Variants of a nanobody against a bacterial TNase-like domain-containing protein

Target, a bacterial TNase-like domain-containing protein: MMTDSRATSILSGRITHVRDGDTFEVNGVPVRISALDCPENSTTAGQKVTRFAKQFKGKQATCELTGAKTYDRVVGYCSINGKDFAQTMMDKTSCKLWTKYDVWNRY

Starting nanobody (both chains are numbered sequentially): QWQLVESGGGLVQAGGSLRLSCTASGFTVSTEITGWYRQTAGNEREWVAFILTDGNTIYADSVKGRFTISRDNAKNTVYLQMNSLKPEDTAVYYCAANHNRLGEISWGQGTPVTVSS

This is the structural model for those sequences.
Amino acid sequence: MMTDSRATSILSGRITHVRDGDTFEVNGVPVRISALDCPENSTTAGQKVTRFAKQFKGKQATCELTGAKTYDRVVGYCSINGKDFAQTMMDKTSCKLWTKYDVWNRY
Amino acid sequence: QWQLVESGGGLVQAGGSLRLSCTASGFTVSTEITGWYRQTAGNEREWVAFILTDGNTIYADSVKGRFTISRDNAKNTVYLQMNSLKPEDTAVYYCAANHNRLGEISWGQGTPVTVSS
Repeated sequence: MMTDSRATSILSGRITHVRDGDTFEVNGVPVRISALDCPENSTTAGQKVTRFAKQFKGKQATCELTGAKTYDRVVGYCSINGKDFAQTMMDKTSCKLWTKYDVWNRY
Repeated sequence: QWQLVESGGGLVQAGGSLRLSCTASGFTVSTEITGWYRQTAGNEREWVAFILTDGNTIYADSVKGRFTISRDNAKNTVYLQMNSLKPEDTAVYYCAANHNRLGEISWGQGTPVTVSS
């Protein structure tokens, strides 16, 4: 009998780089934040959001990975100092919920 | 407690191949994200590849298509098959386990790889 292999992968570590409002690197591994839809970095709004997200560089993140990949990124739900990152971005910036990508229905 | 022992490094000509091995003790490799970093003199360790607990693999862009990470749970061992090696792949390669509960990385002692042109 095969065992169920749906155990969640957890990637924990320091945020070593912030790519934009919904993507950062944890110990060098790029993570796309699940369900978070931020303005594109080519716009003034996207640049403002990215500047806000960059304050988290160097902080400890814990990411629950969904098992999805997009390009070179894993997809996950991340917390920083016990606070949900996507929720923080939706509360503090113009980022919004993309229900299509909220695969665990957290929001 | 948790130990990671690398082997398989050495000198190889450009275009050649090497297979690195990393045997773990103190934990089961399938329960942690494990993989490889590399480091050149004067630089920070660079992430190379991870194998996730569900078996999915992810690679840095610089090695994608040339390197393959795999896991043998019976031997508690993670492998890095390095093909089409380039001189810029020259580094000390470190096995790493990302502790999913502690947020810390366990490191091996490193195995040097030199790729000559």

All structures and outcomes described here come from computation, and none is an experimental measurement.

1. The first variant carries Asp54Leu in CDR2 and Asn98Gln in CDR3. Asp54 grazes target Ser9 and Gly67, while Asn98 hydrogen-bonds to the backbone of target Ser12. The variant is predicted to bind worse than the starting design. No reliable complex is modelled, but the longer glutamine may misplace the bonding amide.

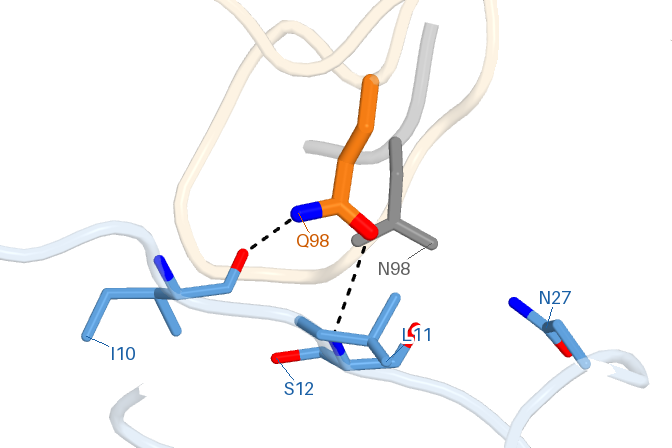
Asn98Gln near target Ile10, Leu11, Ser12 and Asn27, with the old side chain gray, the new one orange and target residues blue. Here and below, any dashes link polar atoms that lie close in one sampled model; the description keeps to bonds found in a majority of the models.

2. Leu52Phe enlarges a CDR2 residue resting on target Leu65, and Gly103Leu adds a side chain where CDR3 skims target Ser12, Gly13 and Gln60. The pair is computed to be strongly unfavorable. Its placement is uncertain, and added bulk at either site could be responsible.

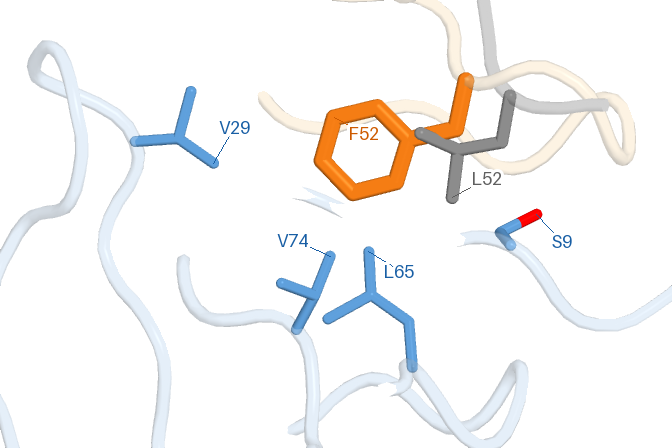
Leu52Phe near target Ser9, Val29, Leu65 and Val74.

3. Thr53Ala is paired with Asn100Val. Thr53 in CDR2 hydrogen-bonds to target Ser9 through both backbone and side chain, and Asn100 in CDR3 lies against target Ile10. This is a much poorer predicted binder, with no dependable pose. Losing the threonine hydroxyl is a plausible cause, though it is not isolated.

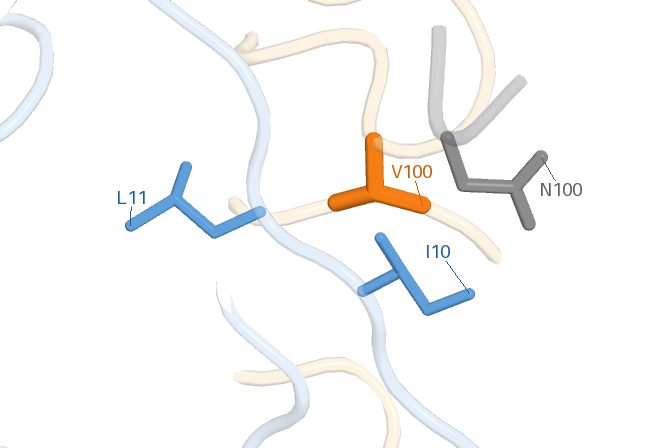
Asn100Val beside target Ile10 and Leu11.

4. Thr53Trp and Ile58Trp replace the CDR2 residues that bond to target Ser9 and cover target Val74, respectively. A far weaker binder is expected. The nanobody finds no settled position, perhaps because the indole rings need too much room or the hydroxyl is missed.

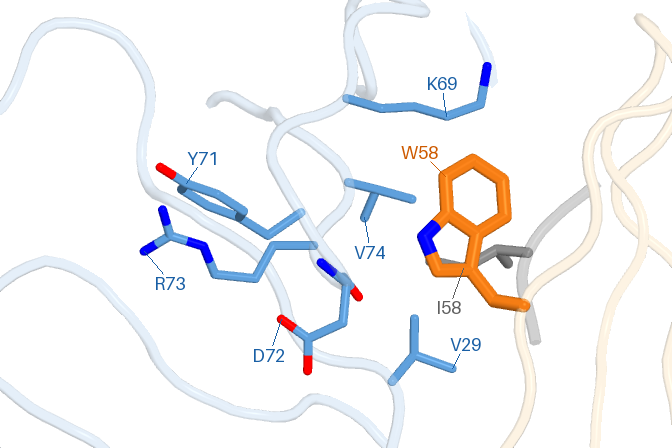
Ile58Trp near target Val29, Lys69 and Tyr71 to Val74.

5. Leu52Val and Ile58Val shorten the side chains touching target Leu65 and Val74. The variant is predicted to bind far worse and cannot be placed with confidence. Both sites remain hydrophobic, which suggests that reach matters at one or both.

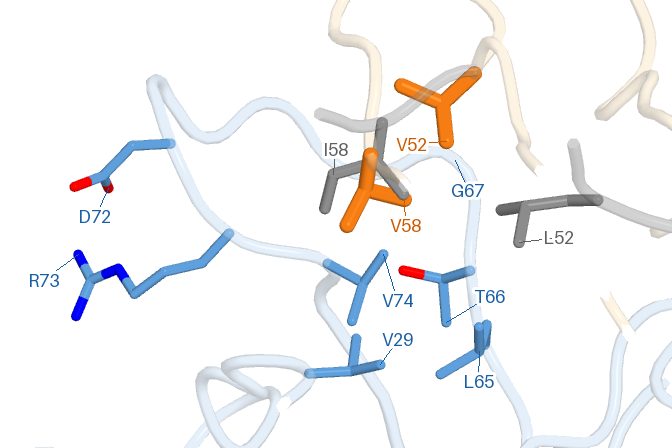
Leu52Val and Ile58Val near target Val29, Leu65, Gly67 and Val74.

6. Thr57His alters a CDR2 residue whose backbone bonds to target Lys69, and Ile58Ser alters the contact with target Val74. The result is a poorer predicted binder whose contacts are unresolved. A small polar serine would probably cover the valine less well.

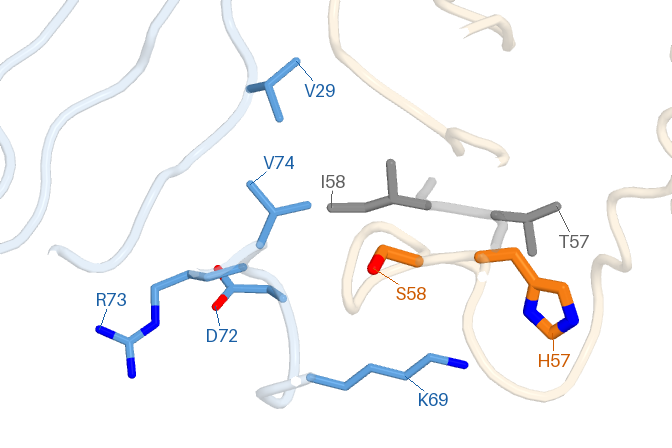
Thr57His and Ile58Ser near target Val29, Lys69 and Val74.

7. Ile33Val in CDR1 accompanies Ile105Met in CDR3. The original isoleucines lie against target Leu11 and Asn27, respectively. This variant is expected to be a stronger binder and becomes the working design. Val33 sits against target Ser9, while Met105 only brushes target Asn27. The smaller valine may let the loops seat differently, but neither mutation is tested alone.

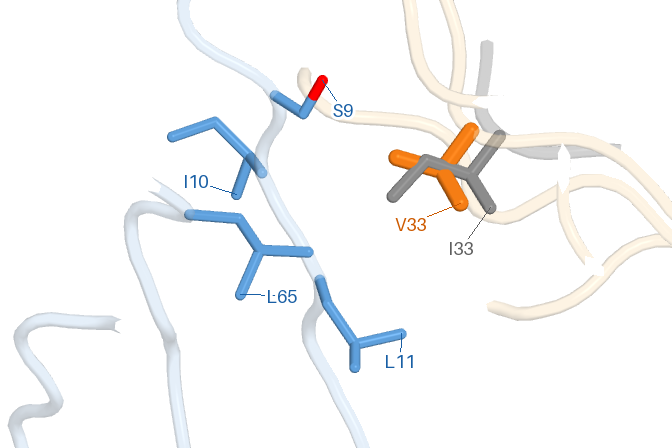
Ile33Val near target Ser9, Ile10, Leu11 and Leu65.

8. Leu52Lys and Asp54Leu move charge within CDR2, replacing an acid at one site with a base at another. Leu52 now rests on target Ser9, and Asp54 lightly touches target Ser9 and Gly67. The combination is computed to be highly unfavorable and yields no trustworthy complex. Partly burying a lysine would likely be costly.

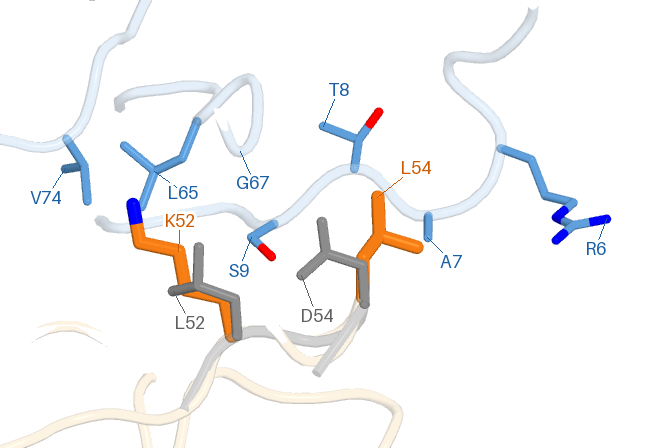
Leu52Lys and Asp54Leu, overlaid on the earlier pose, near target Ser9, Leu65 and Gly67.

9. Phe50Ser removes a CDR2 ring from target Val29, while Leu52Tyr introduces one at the contact with target Ser9. The variant is predicted to bind much worse, and its orientation is unclear. Lost hydrophobic surface at position 50 and crowding at 52 are both possible causes.

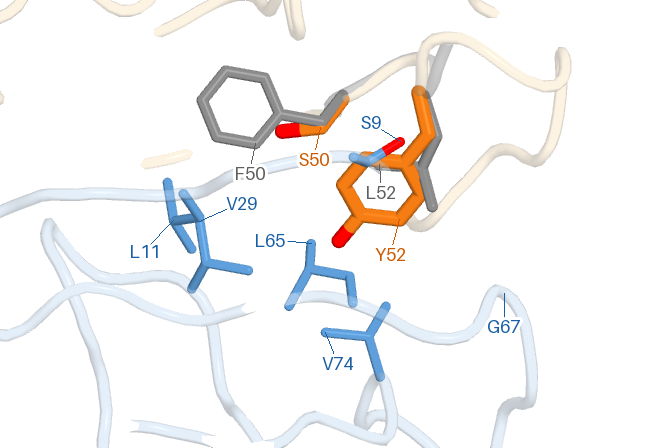
Phe50Ser and Leu52Tyr, overlaid on the earlier pose, near target Ser9, Leu11, Val29 and Leu65.

10. Ile58Phe changes the residue on target Val74, and Gly103Gln changes one that skirts target Ser12 and Gln60. This is a better predicted binder, and both mutations are carried forward. Phe58 spreads over target Gly67, Ala68, Lys69 and Val74. Gln103 meets target Ser12 and hydrogen-bonds to target Thr62 and, through its own backbone, target Gln60. Binder Phe50 also reaches target Leu11. Broader packing, the new bonds or both may account for the gain.

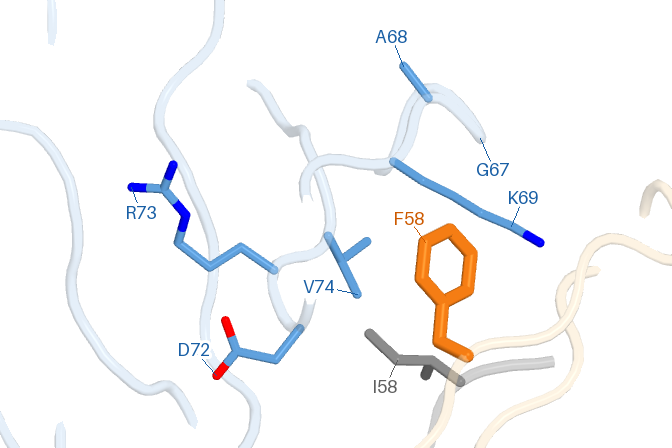
Ile58Phe near target Gly67, Ala68, Lys69 and Val74.

11. Phe50Val shrinks the residue on target Leu11 and Val29, and Thr57Leu replaces the one whose backbone bonds to target Lys69. Predicted binding is essentially unchanged, so the working design stays. Val50 and Leu57 make only glancing contacts. Gains elsewhere may compensate: binder Asn56 bonds to the backbone of target Gly67, and target Asp72 trades a like-charged neighbor, binder Asp61, for a salt bridge with binder Lys64.

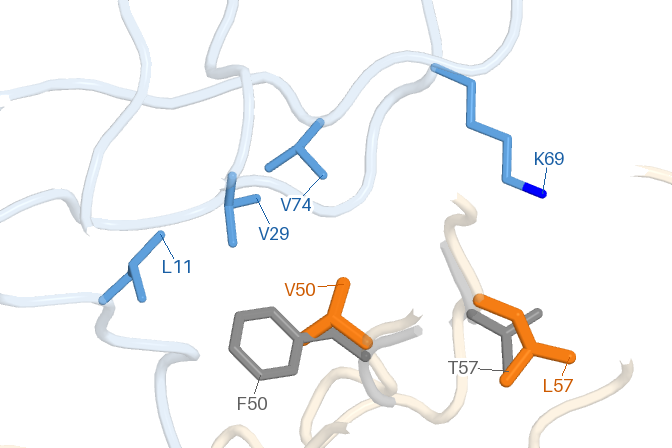
Phe50Val and Thr57Leu near target Leu11, Val29, Lys69 and Val74.

12. Glu32His in CDR1 and His99Asp in CDR3 affect residues with no persistent target contact. The variant is predicted to bind better and becomes the working design. Neither new residue steadily touches the target. Binder Tyr37 and Asn98 gain packing against target Asn27 and Ile10, respectively, while hydrogen bonds to target Lys69 and Tyr71 disappear. The contacts do not clearly explain the result, which may reflect loop shape.

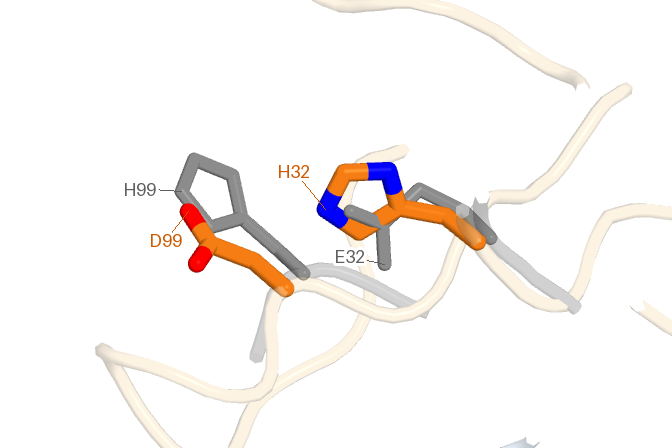
Glu32His and His99Asp, with no target residue close enough to draw.

13. Asn56Pro in CDR2 is combined with Met105Gly. Asn56 just reaches target Gly67, and Met105 brushes target Leu11, Ser12 and Asn27. A much weaker binder is expected. Pro56 keeps its light contact, but Gly105 has none, and binder Tyr37 and Asn98 lose their bonds to the backbone of target Asn27 and Ile10. Proline restricts a backbone and glycine loosens it, so either could disturb contacts elsewhere.

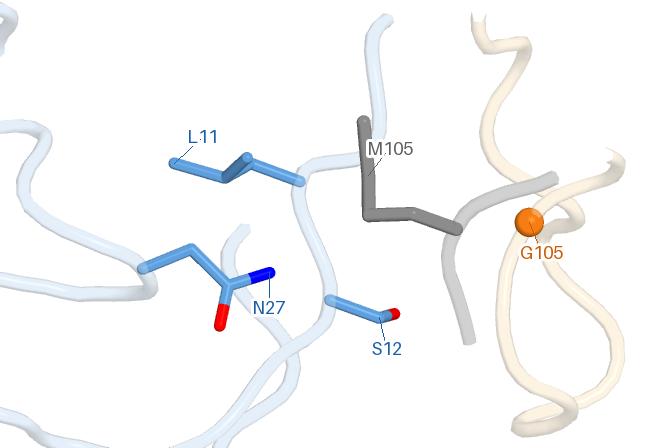
Met105Gly near target Leu11, Ser12 and Asn27.

14. Leu52Tyr and Phe58Tyr act on a leucine touching target Ser9 and Leu65 and a ring covering target Gly67 to Lys69 and Val74. Together they are computed to be strongly unfavorable. Tyr52 extends to target Gly67 and Val74, and Tyr58 bonds to the target's Gly67 backbone, but binder Val33 and Asn98 stop packing against target Ile10. The added bulk may lever the nanobody off that strand.

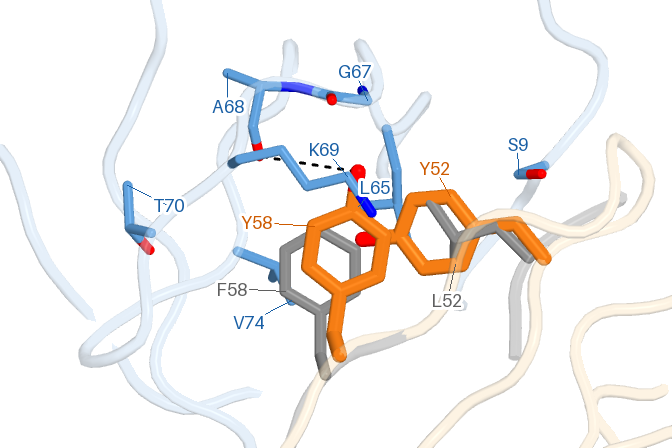
Leu52Tyr and Phe58Tyr near target Ser9, Leu65, Gly67, Lys69 and Val74.

15. Leu102Arg and Gln103Gly are adjacent in CDR3. Leu102 has no lasting target contact, whereas Gln103 bonds to target Gln60 and Thr62. The variant is predicted to bind about equally well and is not adopted. Gly103 keeps the backbone bond to target Gln60, and binder Thr57 regains its bond to target Lys69. The glutamine side chain thus appears dispensable in this setting.

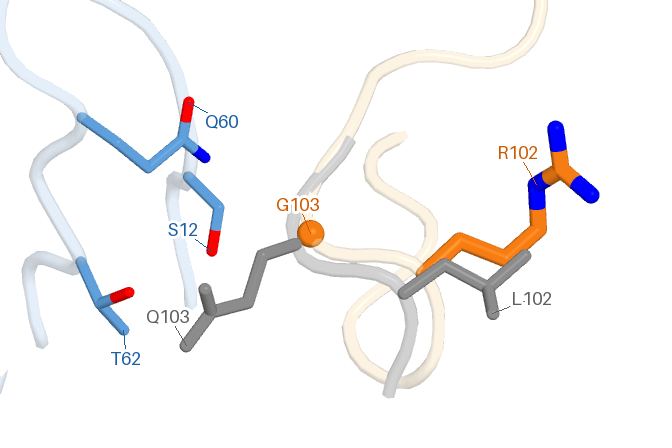
Leu102Arg and Gln103Gly near target Ser12, Gln60 and Thr62.

16. Leu52Thr replaces the leucine spanning target Ser9 and Leu65, and Asn56Thr replaces a marginal contact with target Gly67. This is a far poorer predicted binder. Thr56 remains peripheral, Thr52 packs only against target Ser9, and binder Phe50 shifts from target Leu11 to Leu65 and Val74. Binder Val33 also loses target Ile10. The shorter residue at 52 may leave a gap that rearranges its neighbors.

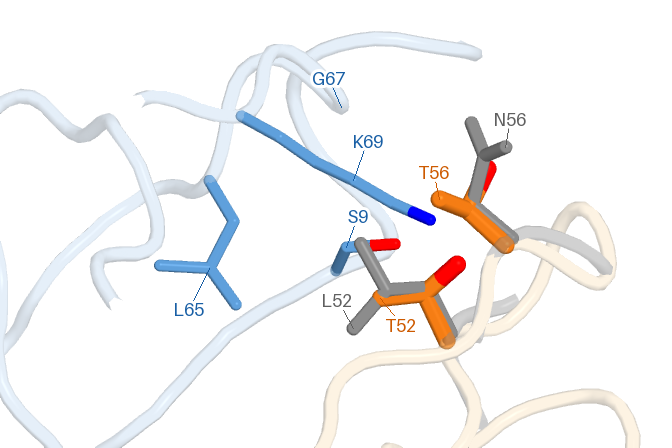
Leu52Thr and Asn56Thr near target Ser9, Leu65, Gly67 and Lys69.

17. Asn98Leu comes with Gln103Ser. Asn98 bonds to the backbone of target Ile10 and Ser12, and Gln103 to target Gln60 and Thr62. The variant is predicted to bind far worse, with no credible docking. Since variant 15 tolerates losing the glutamine, the likelier cause is leucine, whose side chain cannot hydrogen-bond.

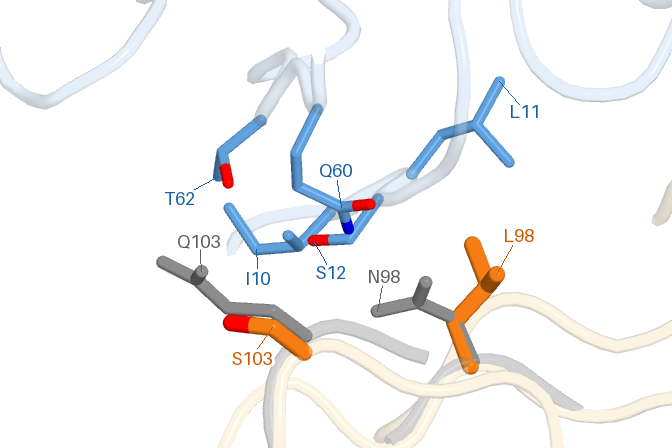
Asn98Leu and Gln103Ser, overlaid on the earlier pose, near target Ile10 to Ser12, Gln60 and Thr62.

18. Phe58Ile removes the ring over target Gly67 to Lys69 and Val74, and Asn98Val removes the amide bonded to target Ile10 and Ser12. The variant is expected to be a weaker binder. Ile58 retains only target Lys69 and Val74, and Val98 touches target Leu11 and Ser12 without bonding. New hydrogen bonds from binder Asn56 and Thr57 to target Gly67 and Lys69 may partly offset these losses.

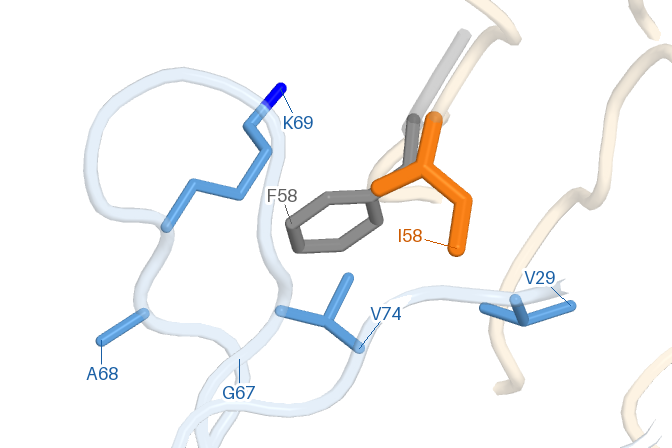
Phe58Ile near target Val29, Gly67, Ala68, Lys69 and Val74.

19. Val33Ile enlarges the residue on target Ser9 and Ile10, and Phe50Tyr adds a hydroxyl to the ring on target Leu11 and Val29. The pair is computed to be very unfavorable, leaving the binding mode undefined. The starting design accommodates Ile33, so a hydroxyl in a nonpolar site is the likelier problem, although joint crowding is possible.

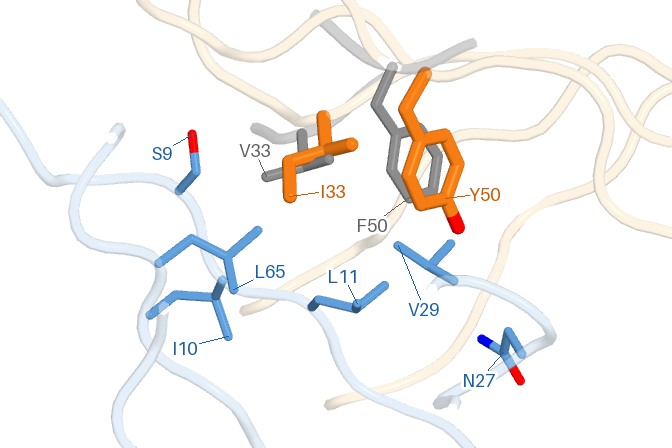
Val33Ile and Phe50Tyr, overlaid on the earlier pose, near target Ser9 to Leu11 and Val29.

The best design overall is variant 12, which carries Glu32His, Ile33Val, Ile58Phe, His99Asp, Gly103Gln and Ile105Met. It is predicted to bind far better than the starting design, and its interface is modelled with confidence.

Final sequence: QWQLVESGGGLVQAGGSLRLSCTASGFTVSTHVTGWYRQTAGNEREWVAFILTDGNTFYADSVKGRFTISRDNAKNTVYLQMNSLKPEDTAVYYCAANDNRLQEMSWGQGTPVTVSS

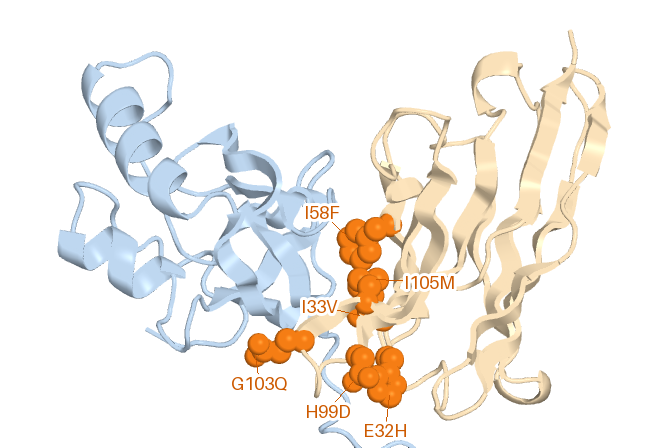
The final complex, with the target pale blue, the binder pale orange and side chains that differ from the start as orange spheres.

The predictions favor a binder that hydrogen-bonds along target Ala7 to Ser12 through short polar side chains, Thr53 and Asn98, with Val33 and Asn100 packed alongside. Binder Tyr37 bonds to the backbone of target Asn27, and at binder position 103 the backbone bond to target Gln60 seems to need no side chain.

The favored hydrophobic contacts are closely sized: binder Trp47 on target Val29 and Pro30, Phe50 on target Leu11 and Val29, Leu52 on target Ser9 and Leu65, and Phe58 across target Gly67 to Lys69 and Val74. Position 50 accepts valine in one pairing, whereas variants with serine or tyrosine there fare much worse, as does every variant replacing Leu52. Although paired mutations leave individual effects uncertain, the predictions favor keeping that leucine, preserving the hydrogen-bonding groups at 53 and 98, and avoiding proline at 56 together with glycine at 105.